The target is the divalent-cation tolerance protein CutA from Paracoccaceae.

Target sequence: MILRLLTYLSSPEAARALATALLDARLIACANIGPAVESHYTWDGARQVDAETQLWLKTRTDLRDRVMAEITRLHPYEVPLIAADEIDVNADYAAWVSDQTR

Starting antibody Fv, numbered sequentially along each chain: VH: QVQLVQSGAEVKKPGSSVKVSCKASGGNASKKAISWVRQAPGQGLEWMGGINPRYDITNYAQKFQGRVTITADESSAYMELSSLRSEDTAVYYCATSDDPKNPGILHYWGQGTLVTVSS VL: DIQMTQSPSTLSASVGDRVTITCRASQNISKDLAWYQQKPGKAPNLLIYKASTLQTGVPSRFSGSGSGTEFTLTISSLQPDDLATYYCQQSLFLVTFGQGTKVEVK

The two are predicted to dock like this:
Amino acid sequence: MILRLLTYLSSPEAARALATALLDARLIACANIGPAVESHYTWDGARQVDAETQLWLKTRTDLRDRVMAEITRLHPYEVPLIAADEIDVNADYAAWVSDQTR
Amino acid sequence: QVQLVQSGAEVKKPGSSVKVSCKASGGNASKKAISWVRQAPGQGLEWMGGINPRYDITNYAQKFQGRVTITADESSAYMELSSLRSEDTAVYYCATSDDPKNPGILHYWGQGTLVTVSS
Amino acid sequence: DIQMTQSPSTLSASVGDRVTITCRASQNISKDLAWYQQKPGKAPNLLIYKASTLQTGVPSRFSGSGSGTEFTLTISSLQPDDLATYYCQQSLFLVTFGQGTKVEVK
């Protein structure tokens, strides 16, 4: 069992900057920078369409509160999505995640 | 439009602290992220830090970590700088963004607050 | 911190000249770069954001270009009102300003 987190940023470069900070702090084991997505939403009464970059993060389940707090602090958005779920993975991968986040 | 009005000029002794206020009004001023930027006489702009008041989350430039505290309430942000030295003599600005995904883009600026540190 | 380096530090030019100011980032910042103009005794004004988008009300003689680590601000025909100090600024990760470029008229 590990923790997987999802967030979005405005560019791959922004995603890399956040991922690097979390890796250097040993708060995550892995970051997957996904494809650009087209985001549709309403902001200040006006419909918006823009590009975002998907970012997946993998860490230990007991680091949930620390990792979510640090993502919130470093995230450039005023209202970022920071979603988390616990996922079952193969045992060697879970052990590796534990080793990387010591 | 968003307007940022700062507290008045201050004269401080070395070793003391200063707290500058920044009141936001107009537009969608509530809950906007606020940055603090200073400028020593004849020098360039230095970002000191910022606050996202939705989460009461602060970030500081490495140079100011440990000496600066940024806080906010419903309509105002505050920057407190401790252990003042003569090198801290500067104009201090608050600034904010119109872009919720890029709050580092500083669209609106306060008028500036001169802080003079002298014995 | 991401370092921002401007060149030149000071620039003298005549009215009507094409002026170019360069900004270099210590790492790839995509297009997360802004340019500000500051006149003496005044707060800075935003000129350009996202490297090349002109802020509303800014004259069209100002333009910005670049991506990644190298960026330029261009004034196609310098006017007396353009006497100021210009700053680049990244906002990819936290905020960092360049040291500024003072533009003077000959």
């Amino acid at each position: 069992m590990i923790l997987r987190l999802l967030t979005y940023l405005s560019s791959p470069e922004a995603a890399r900057a956040l991922a690097t900070a979390l890796l250097d702090a040993r708060l995550i084991a892995c970051a997957n920078i996904g494809p650009a997505v087209e985001s549709h939403y309403t902001w200040d009464g006006a419909r918006q369409v823009d590009a975002e970059t998907q970012l997946w993060l993998k860490t230990r389940t007991d680091l949930r509160d620390r990792v979510m707090a640090e993502i919130t602090r470093l995230h450039p958005y005023e209202v970022p999505l920071i979603a988390a779920d616990e996922i079952d993975v193969n045992a060697d991968y879970a052990a590796w995640v534990s080793d990387q986040t010591r | 439009q968003v307007q940022l009005v700062q507290s008045g000029a201050e004269v401080k002794k070395p070793g003391s602290s200063v707290k500058v206020s920044c009141k936001a009004s107009g537009g969608n001023a509530s809950k906007k992220a606020i940055s603090w930027v200073r400028q020593a006489p004849g020098q360039g702009l230095e970002w000191m830090g910022g606050i996202n008041p939705r989460y009461d989350i602060t970030n500081y430039a490495q140079k100011f970590q440990g000496r600066v505290t940024i806080t906010a309430d419903e309509s105002s942000a505050y920057m407190e700088l401790s252990s003042l030295r003569s090198e801290d003599t500067a104009v201090y600005y608050c600034a904010t963004s119109d872009d919720p995904k890029n709050p580092g883009i500083l669209h609106y600026w306060g008028q500036g607050t001169l802080v003079t540190v002298s014995s | 911190d991401i370092q921002m380096t401007q060149s030149p530090s000071t620039l003298s030019a005549s009215v009507g000249d094409r002026v170019t100011i360069t900004c270099r980032a210590s790492q790839n910042i995509s297009k997360d770069l802004a340019w500000y103009q500051q006149k003496p005794g005044k707060a800075p004004n935003l000129l350009i954001y996202k490297a090349s988008t002109l802020q509303t009300g800014v004259p069209s003689r100002f333009s910005g270009s670049g991506s990644g680590t190298e960026f330029t601000l261009t004034i196609s025909s310098l006017q007396p009102d353009d006497l100021a100090t210009y700053y680049c600024q990244q906002s990819l990760f936290l905020v960092t300003f360049g040291q500024g470029t003072k533009v003077e008229v000959k």

Every structure described here, and every gain, loss or lack of change in binding, is a computational estimate rather than a measurement.

## Mutant 1

The VH N28G/N52L/R54K variant is predicted to lose much of the starting design's affinity. In that design, VH Asn28 hydrogen-bonds to target Asp44, VH Asn52 hydrogen-bonds to the backbone of target Glu78, and VH Arg54 rests against target Val79. Neither glycine nor leucine offers a side-chain hydrogen bond, but the mutant cannot be placed reliably, so the cause is unresolved.

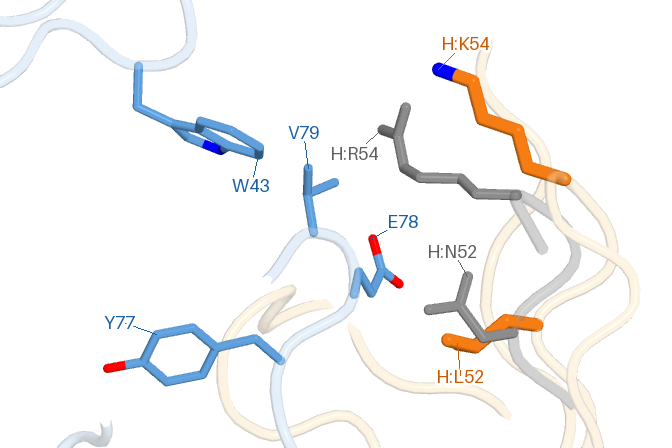
VH N52L/R54K near target Trp43, Tyr77, Glu78 and Val79, with old side chains in gray, new ones in orange and target residues in blue. These views use one predicted model apiece and draw its polar contacts as dashes; only those that persist from model to model count as bonds in the text.

## Mutant 2

What VH N28S with VL F93M produces in the model is essentially unaltered binding. VL Phe93 lies against target Ala17, Ala21 and Leu74, whereas methionine only grazes Ala17. VH Ser28 drops the bond to target Asp44, and VH Ile57 leaves target Thr72. These contacts appear dispensable here, and the starting design remains the current lead.

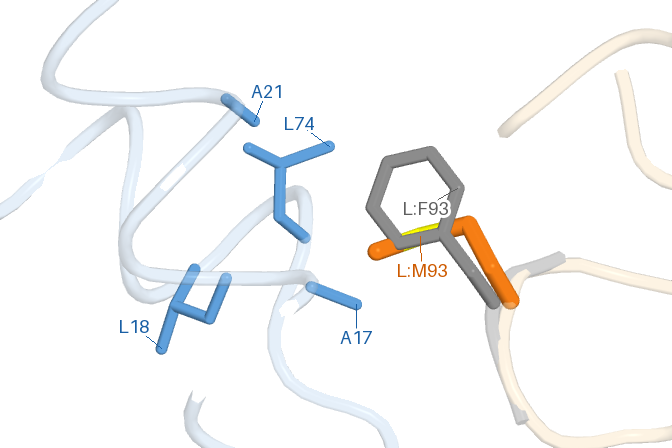
VL F93M beside target Ala17, Leu18, Ala21 and Leu74.

## Mutant 3

VH R54K/K101I with VL N28P is expected to weaken binding sharply. VH Lys101 in CDR-H3 forms salt bridges with target Asp50 and Glu52, hydrogen-bonds to Tyr41 and lies along Tyr41 and Tyr77. Isoleucine cannot make those polar interactions. However, the residues touching target Val79 (VH Arg54) and Glu13 (VL Asn28) also change, and no dependable complex emerges to separate the effects.

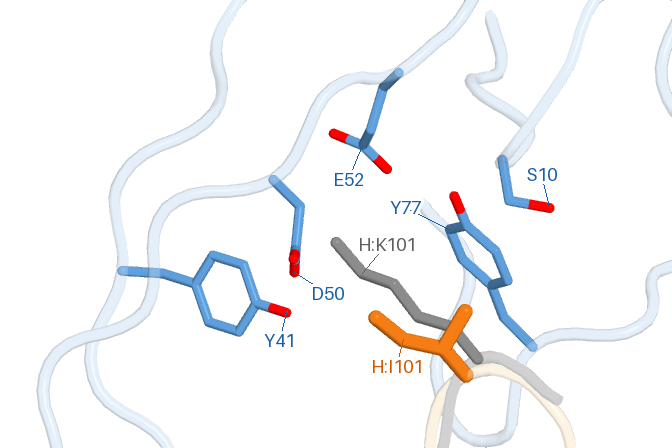
VH K101I with target Ser10, Tyr41, Asp50, Glu52 and Tyr77.

## Mutant 4

The VH Y55R/T58P variant, set against the current lead, is a stronger predicted binder. In CDR-H2, Arg55 preserves the tyrosine's contacts with target Thr72 and Pro80 and adds hydrogen bonds to the backbone of Thr72 and Tyr77. VH Pro58, like threonine, only brushes target Arg73, but may stiffen its own loop. Either could account for the gain, which comes despite VH Asn28 releasing target Asp44. This mutant becomes the current lead.

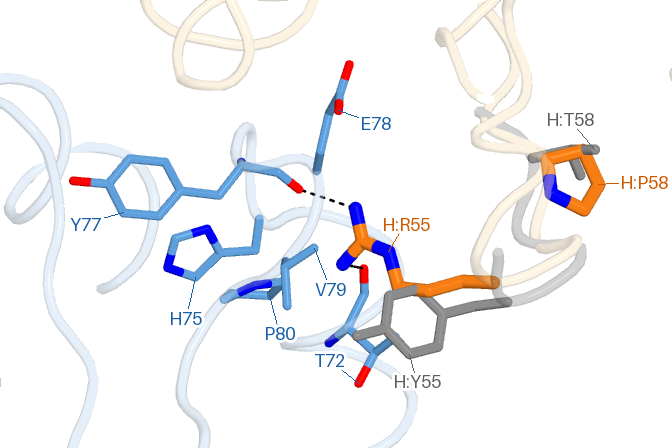
VH Y55R/T58P with target Thr72, His75, Tyr77, Glu78, Val79 and Pro80.

## Mutant 5

Given VH I57W and VL S30F, the variant is expected to fall far short of the current lead. VH Ile57 sits against target Thr72 and Arg73, and VL Ser30 against target Glu13, all in helices. Large aromatic rings may crowd these surfaces, although the binding arrangement is too uncertain to show it.

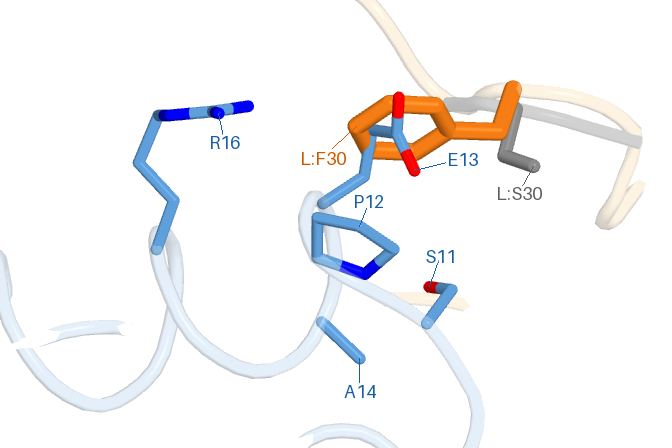
VL S30F, laid onto the earlier design's pose, with target Ser11, Pro12, Glu13, Ala14 and Arg16.

## Mutant 6

The variant carrying VH K101Q and VL S30Y is predicted to lose affinity. VH Gln101 retains the hydrogen bond to target Tyr41 and contact with Tyr77, but gives up the salt bridges to Asp50 and Glu52 and the packing against Tyr41. VL Tyr30 reaches target Ser11 as well as Glu13. Losing the charge without a compensating gain in packing plausibly contributes.

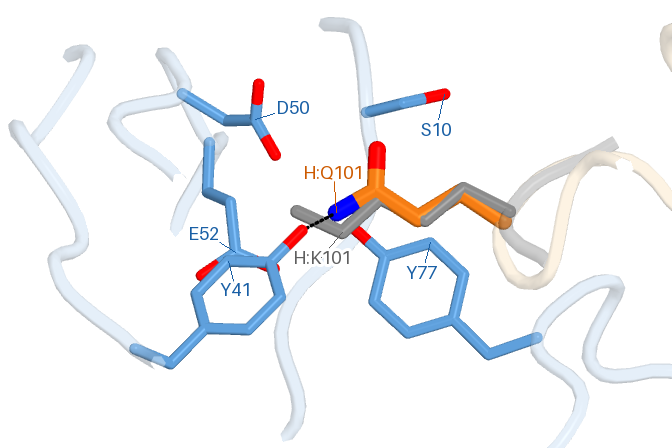
VH K101Q with target Ser10, Tyr41, Asp50, Glu52 and Tyr77.

## Mutant 7

What VH R54I/N59G produces is weaker computed binding. In the current lead, VH Arg54 lies against target Glu78 and Val79 and forms a salt bridge with Glu78; isoleucine scarcely reaches Val79. VH Asn59 hydrogen-bonds to both the backbone and side chain of target Arg73, which glycine merely skims. Either loss could loosen CDR-H2.

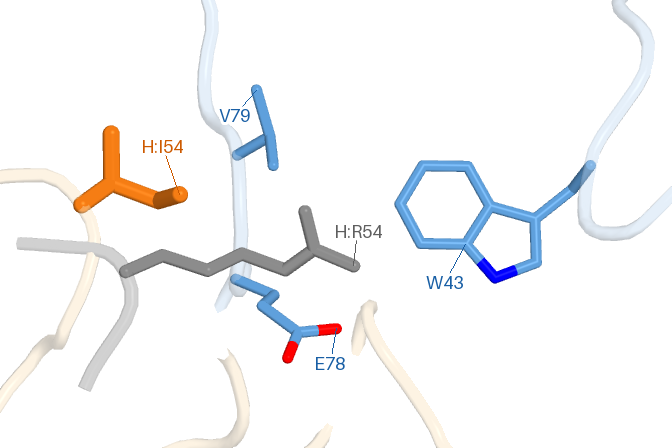
VH R54I beside target Trp43, Glu78 and Val79.

## Mutant 8

VH N52R/N59D is expected to weaken binding greatly. VH Arg52 trades the bond to the target Glu78 backbone for backbone bonds to Thr72, Arg73, His75 and Tyr77. VH Asp59 hardly meets target Arg73, despite their opposite charges. VH Ile57 also leaves target Thr72 and Arg73, and VH Pro100 loses its packing against target Glu78. The added hydrogen bonds seem to come at the expense of the surrounding fit.

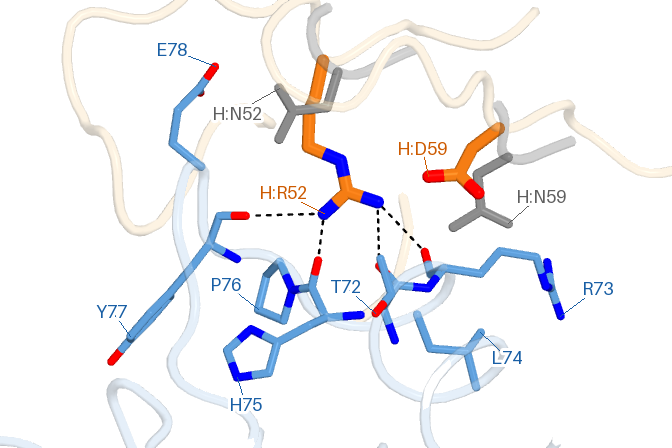
VH N52R/N59D with the target segment from Thr72 to Glu78.

## Mutant 9

The variant with VH N52G/P58G and VL F93I, set against the current lead, is a weaker predicted binder. Neither glycine holds the target, and the VH Asn52 bond to target Glu78 disappears. VL Ile93 exchanges target Ala21 for Leu18. VH Pro53 and VL Leu94 gain contacts, but VH Arg55 slips from target Thr72 and Pro80, and VH Asn59 loses its bond to the target Arg73 side chain. A more flexible CDR-H2 could explain this.

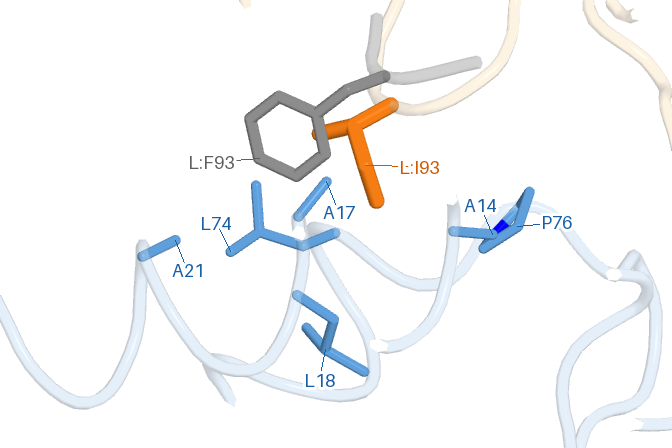
VL F93I with target Ala14, Ala17, Leu18, Ala21, Leu74 and Pro76.

## Mutant 10

Given VH N59S and VL L92S, the variant is expected to fall short of the current lead. VH Ser59 makes no lasting contact with target Arg73. VL Leu92 covers target Glu13 and Ala14, whereas serine only grazes Glu13, and neighbouring VL Phe93 withdraws from target Ala21 and Leu74. New polar contacts from VH to target Asp44 and Tyr77 apparently fail to compensate.

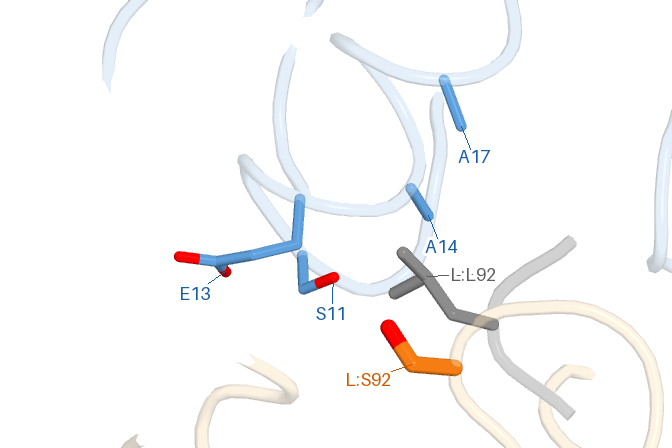
VL L92S with target Ser11, Glu13, Ala14 and Ala17.

## Mutant 11

The variant carrying VH P58S/N59F and VL F93L is predicted to lose affinity. VH Phe59 leans on target Arg73 without the asparagine's hydrogen bonds, VH Ser58 stays clear of the target, and VL Leu93 keeps target Ala17 and Leu74 but not Ala21. Although CDR-H3 gains some packing, VH Arg54, Arg55 and Ile57 each lose some, suggesting a poorly seated CDR-H2.

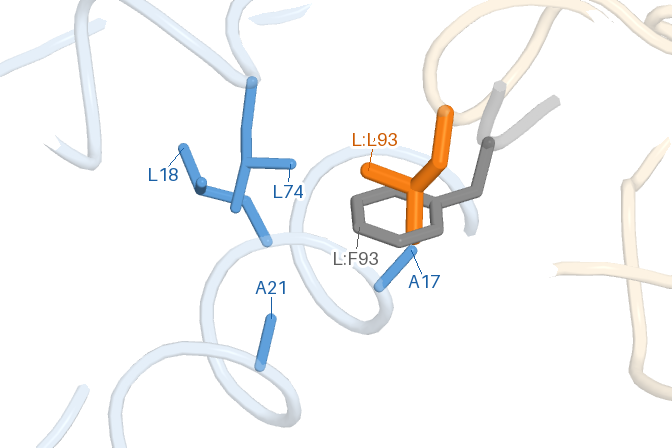
VL F93L beside target Ala17, Leu18, Ala21 and Leu74.

## Mutant 12

What VH K32Y/P100H/K101F produces in the model is about the same binding. VH Phe101 replaces the lysine's polar bonds with packing across target Tyr41, Asp50, Glu52 and Tyr77. VH His100 keeps the proline's contacts with target Trp43 and Glu78 and takes over hydrogen bonding to Tyr41. VH Tyr32 loses only a marginal contact with target Glu78. The ring and new hydrogen bond may together offset the missing charge. The current lead is retained.

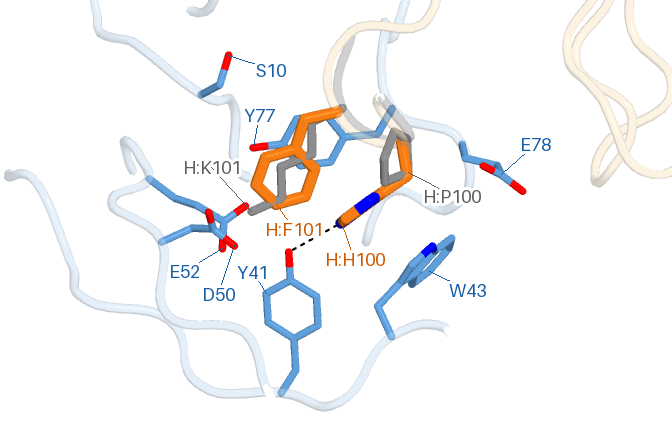
VH P100H/K101F with target Ser10, Tyr41, Trp43, Asp50, Glu52, Tyr77 and Glu78.

## Mutant 13

VH R54Y/P58A is expected to weaken binding. VH Tyr54 still lies against target Glu78 and Val79 but cannot form the salt bridge, and VH Arg55 loses its bond to the target Tyr77 backbone. VH Ala58 remains peripheral to target Arg73. The lost charge, the lost proline constraint or both may be responsible.

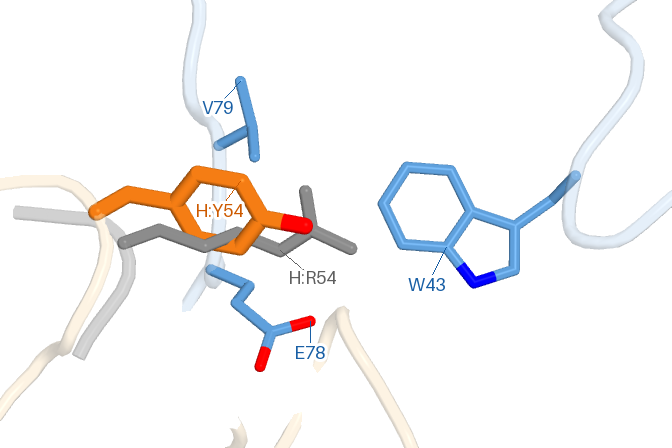
VH R54Y beside target Trp43, Glu78 and Val79.

## Mutant 14

The variant with VH P103K and VL F93M, set against the current lead, is a much stronger predicted binder. VH Lys103 keeps the contact with target Pro76 and adds a main-chain hydrogen bond to it, plausibly using the amide hydrogen that proline lacks. It also bonds to the target His75 backbone. VL Met93 now settles against target Ala17, Leu18 and Leu74.

Elsewhere, VH Lys32 pairs with target Asp44, although the like-charged VH Asp98 also approaches it, and VH Arg55 releases target Tyr77 and Pro80. VL F93M was part of neutral mutant 2, which hints at VH P103K as the source of the gain without isolating it. Both mutations enter the current lead.

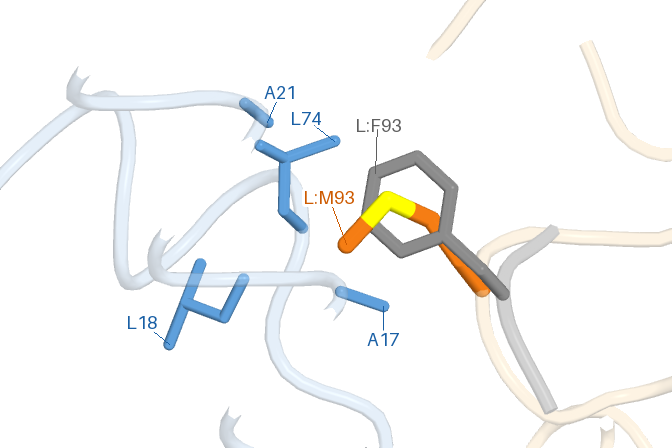
VL F93M with target Ala17, Leu18, Ala21 and Leu74.

## Mutant 15

Given VH N28F/P100Y and VL S30V, the variant is expected to fall short of the current lead. VH Tyr100 keeps the main-chain bond to target Glu78 and contact with Trp43, while adding packing against Tyr41 and Glu78 and a hydrogen bond to Tyr41. VH Lys101 trades packing against target Tyr41 for a hydrogen bond. VH Phe28 makes no stable contact, VH Lys32 and Asp98 leave target Asp44, and VL Val30 still meets target Glu13. These changes do not clearly explain the decline.

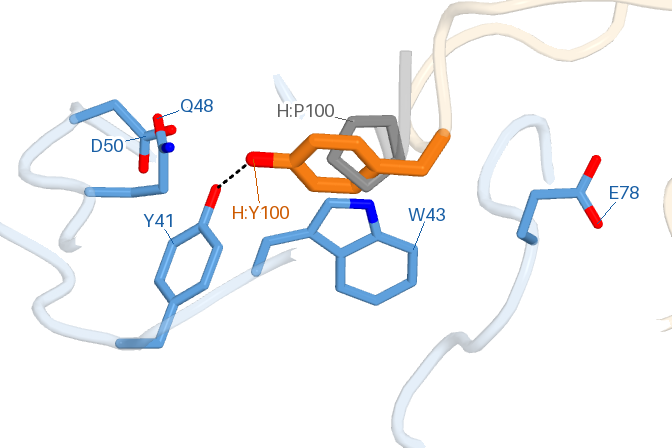
VH P100Y with target Tyr41, Trp43, Gln48, Asp50 and Glu78.

## Mutant 16

The VH N28A/R55Y/K103L variant is predicted to gain affinity. VH Leu103 preserves the main-chain bond to target Pro76, gives up the His75 bond and now lies against Tyr77 and Glu78. Restored VH Tyr55 recovers target Pro80 alongside Thr72, while VH Ala28 sheds a faint contact with target Asp44. Improved packing may outweigh the loss of polar links from VH Lys32 to target Asp44 and VH Ala33 to target Glu78. All three mutations are carried forward.

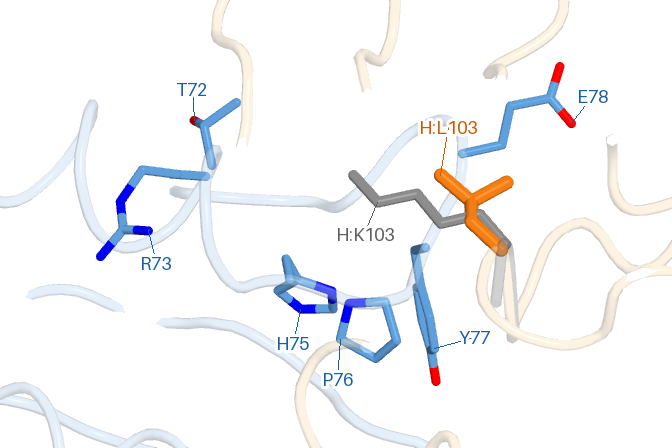
VH K103L with target Thr72, Arg73, His75, Pro76, Tyr77 and Glu78.

## What the predictions favor

Mutant 16 is the best design overall, with a confidently modelled interface and far stronger predicted binding than the start. Its net mutations are VH N28A/T58P/P103L and VL F93M.

Final sequence: VH: QVQLVQSGAEVKKPGSSVKVSCKASGGAASKKAISWVRQAPGQGLEWMGGINPRYDIPNYAQKFQGRVTITADESSAYMELSSLRSEDTAVYYCATSDDPKNLGILHYWGQGTLVTVSS VL: DIQMTQSPSTLSASVGDRVTITCRASQNISKDLAWYQQKPGKAPNLLIYKASTLQTGVPSRFSGSGSGTEFTLTISSLQPDDLATYYCQQSLMLVTFGQGTKVEVK

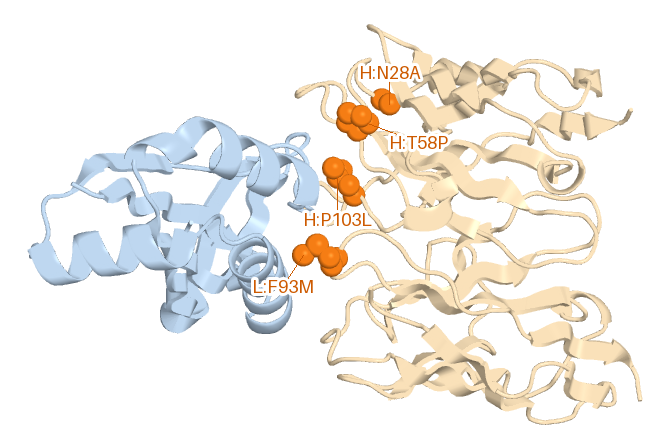
The final complex, with the target in pale blue, the binder in pale orange and side chains that differ from the start as orange spheres.

Because mutations were tested in groups, preferences at individual positions are inferences. The predictions favor gripping the target loop from Pro76 to Pro80 through its backbone, using VH Asn52 and the main chain at VH 100 and 103. Position 103 appears to want a free backbone amide, with either lysine or leucine serving. VH Arg54 supplies a positive charge for target Glu78, and tyrosine or arginine at VH 55 covers target Thr72.

At target Arg73, the favored partners are hydrogen-bonding VH Asn59 and aliphatic VH Ile57, with Pro58 between them. The site formed by target Tyr41, Asp50 and Glu52 suits VH Lys101, although phenylalanine is tolerated in a mutant that also has VH His100 and Tyr32. The helical patch of target Ala14, Ala17, Leu18 and Leu74 suits nonpolar VL Leu92, Met93 and Leu94. A bond to target Asp44 appears unnecessary.

The predictions argue against replacing VH Asn52, Arg54, Ile57, Pro58 or Asn59, enlarging VL Ser30, or shrinking VL Leu92, since every mutant tried with such a change is expected to bind more weakly. Extra contacts are no guarantee of improvement, particularly when they displace existing ones.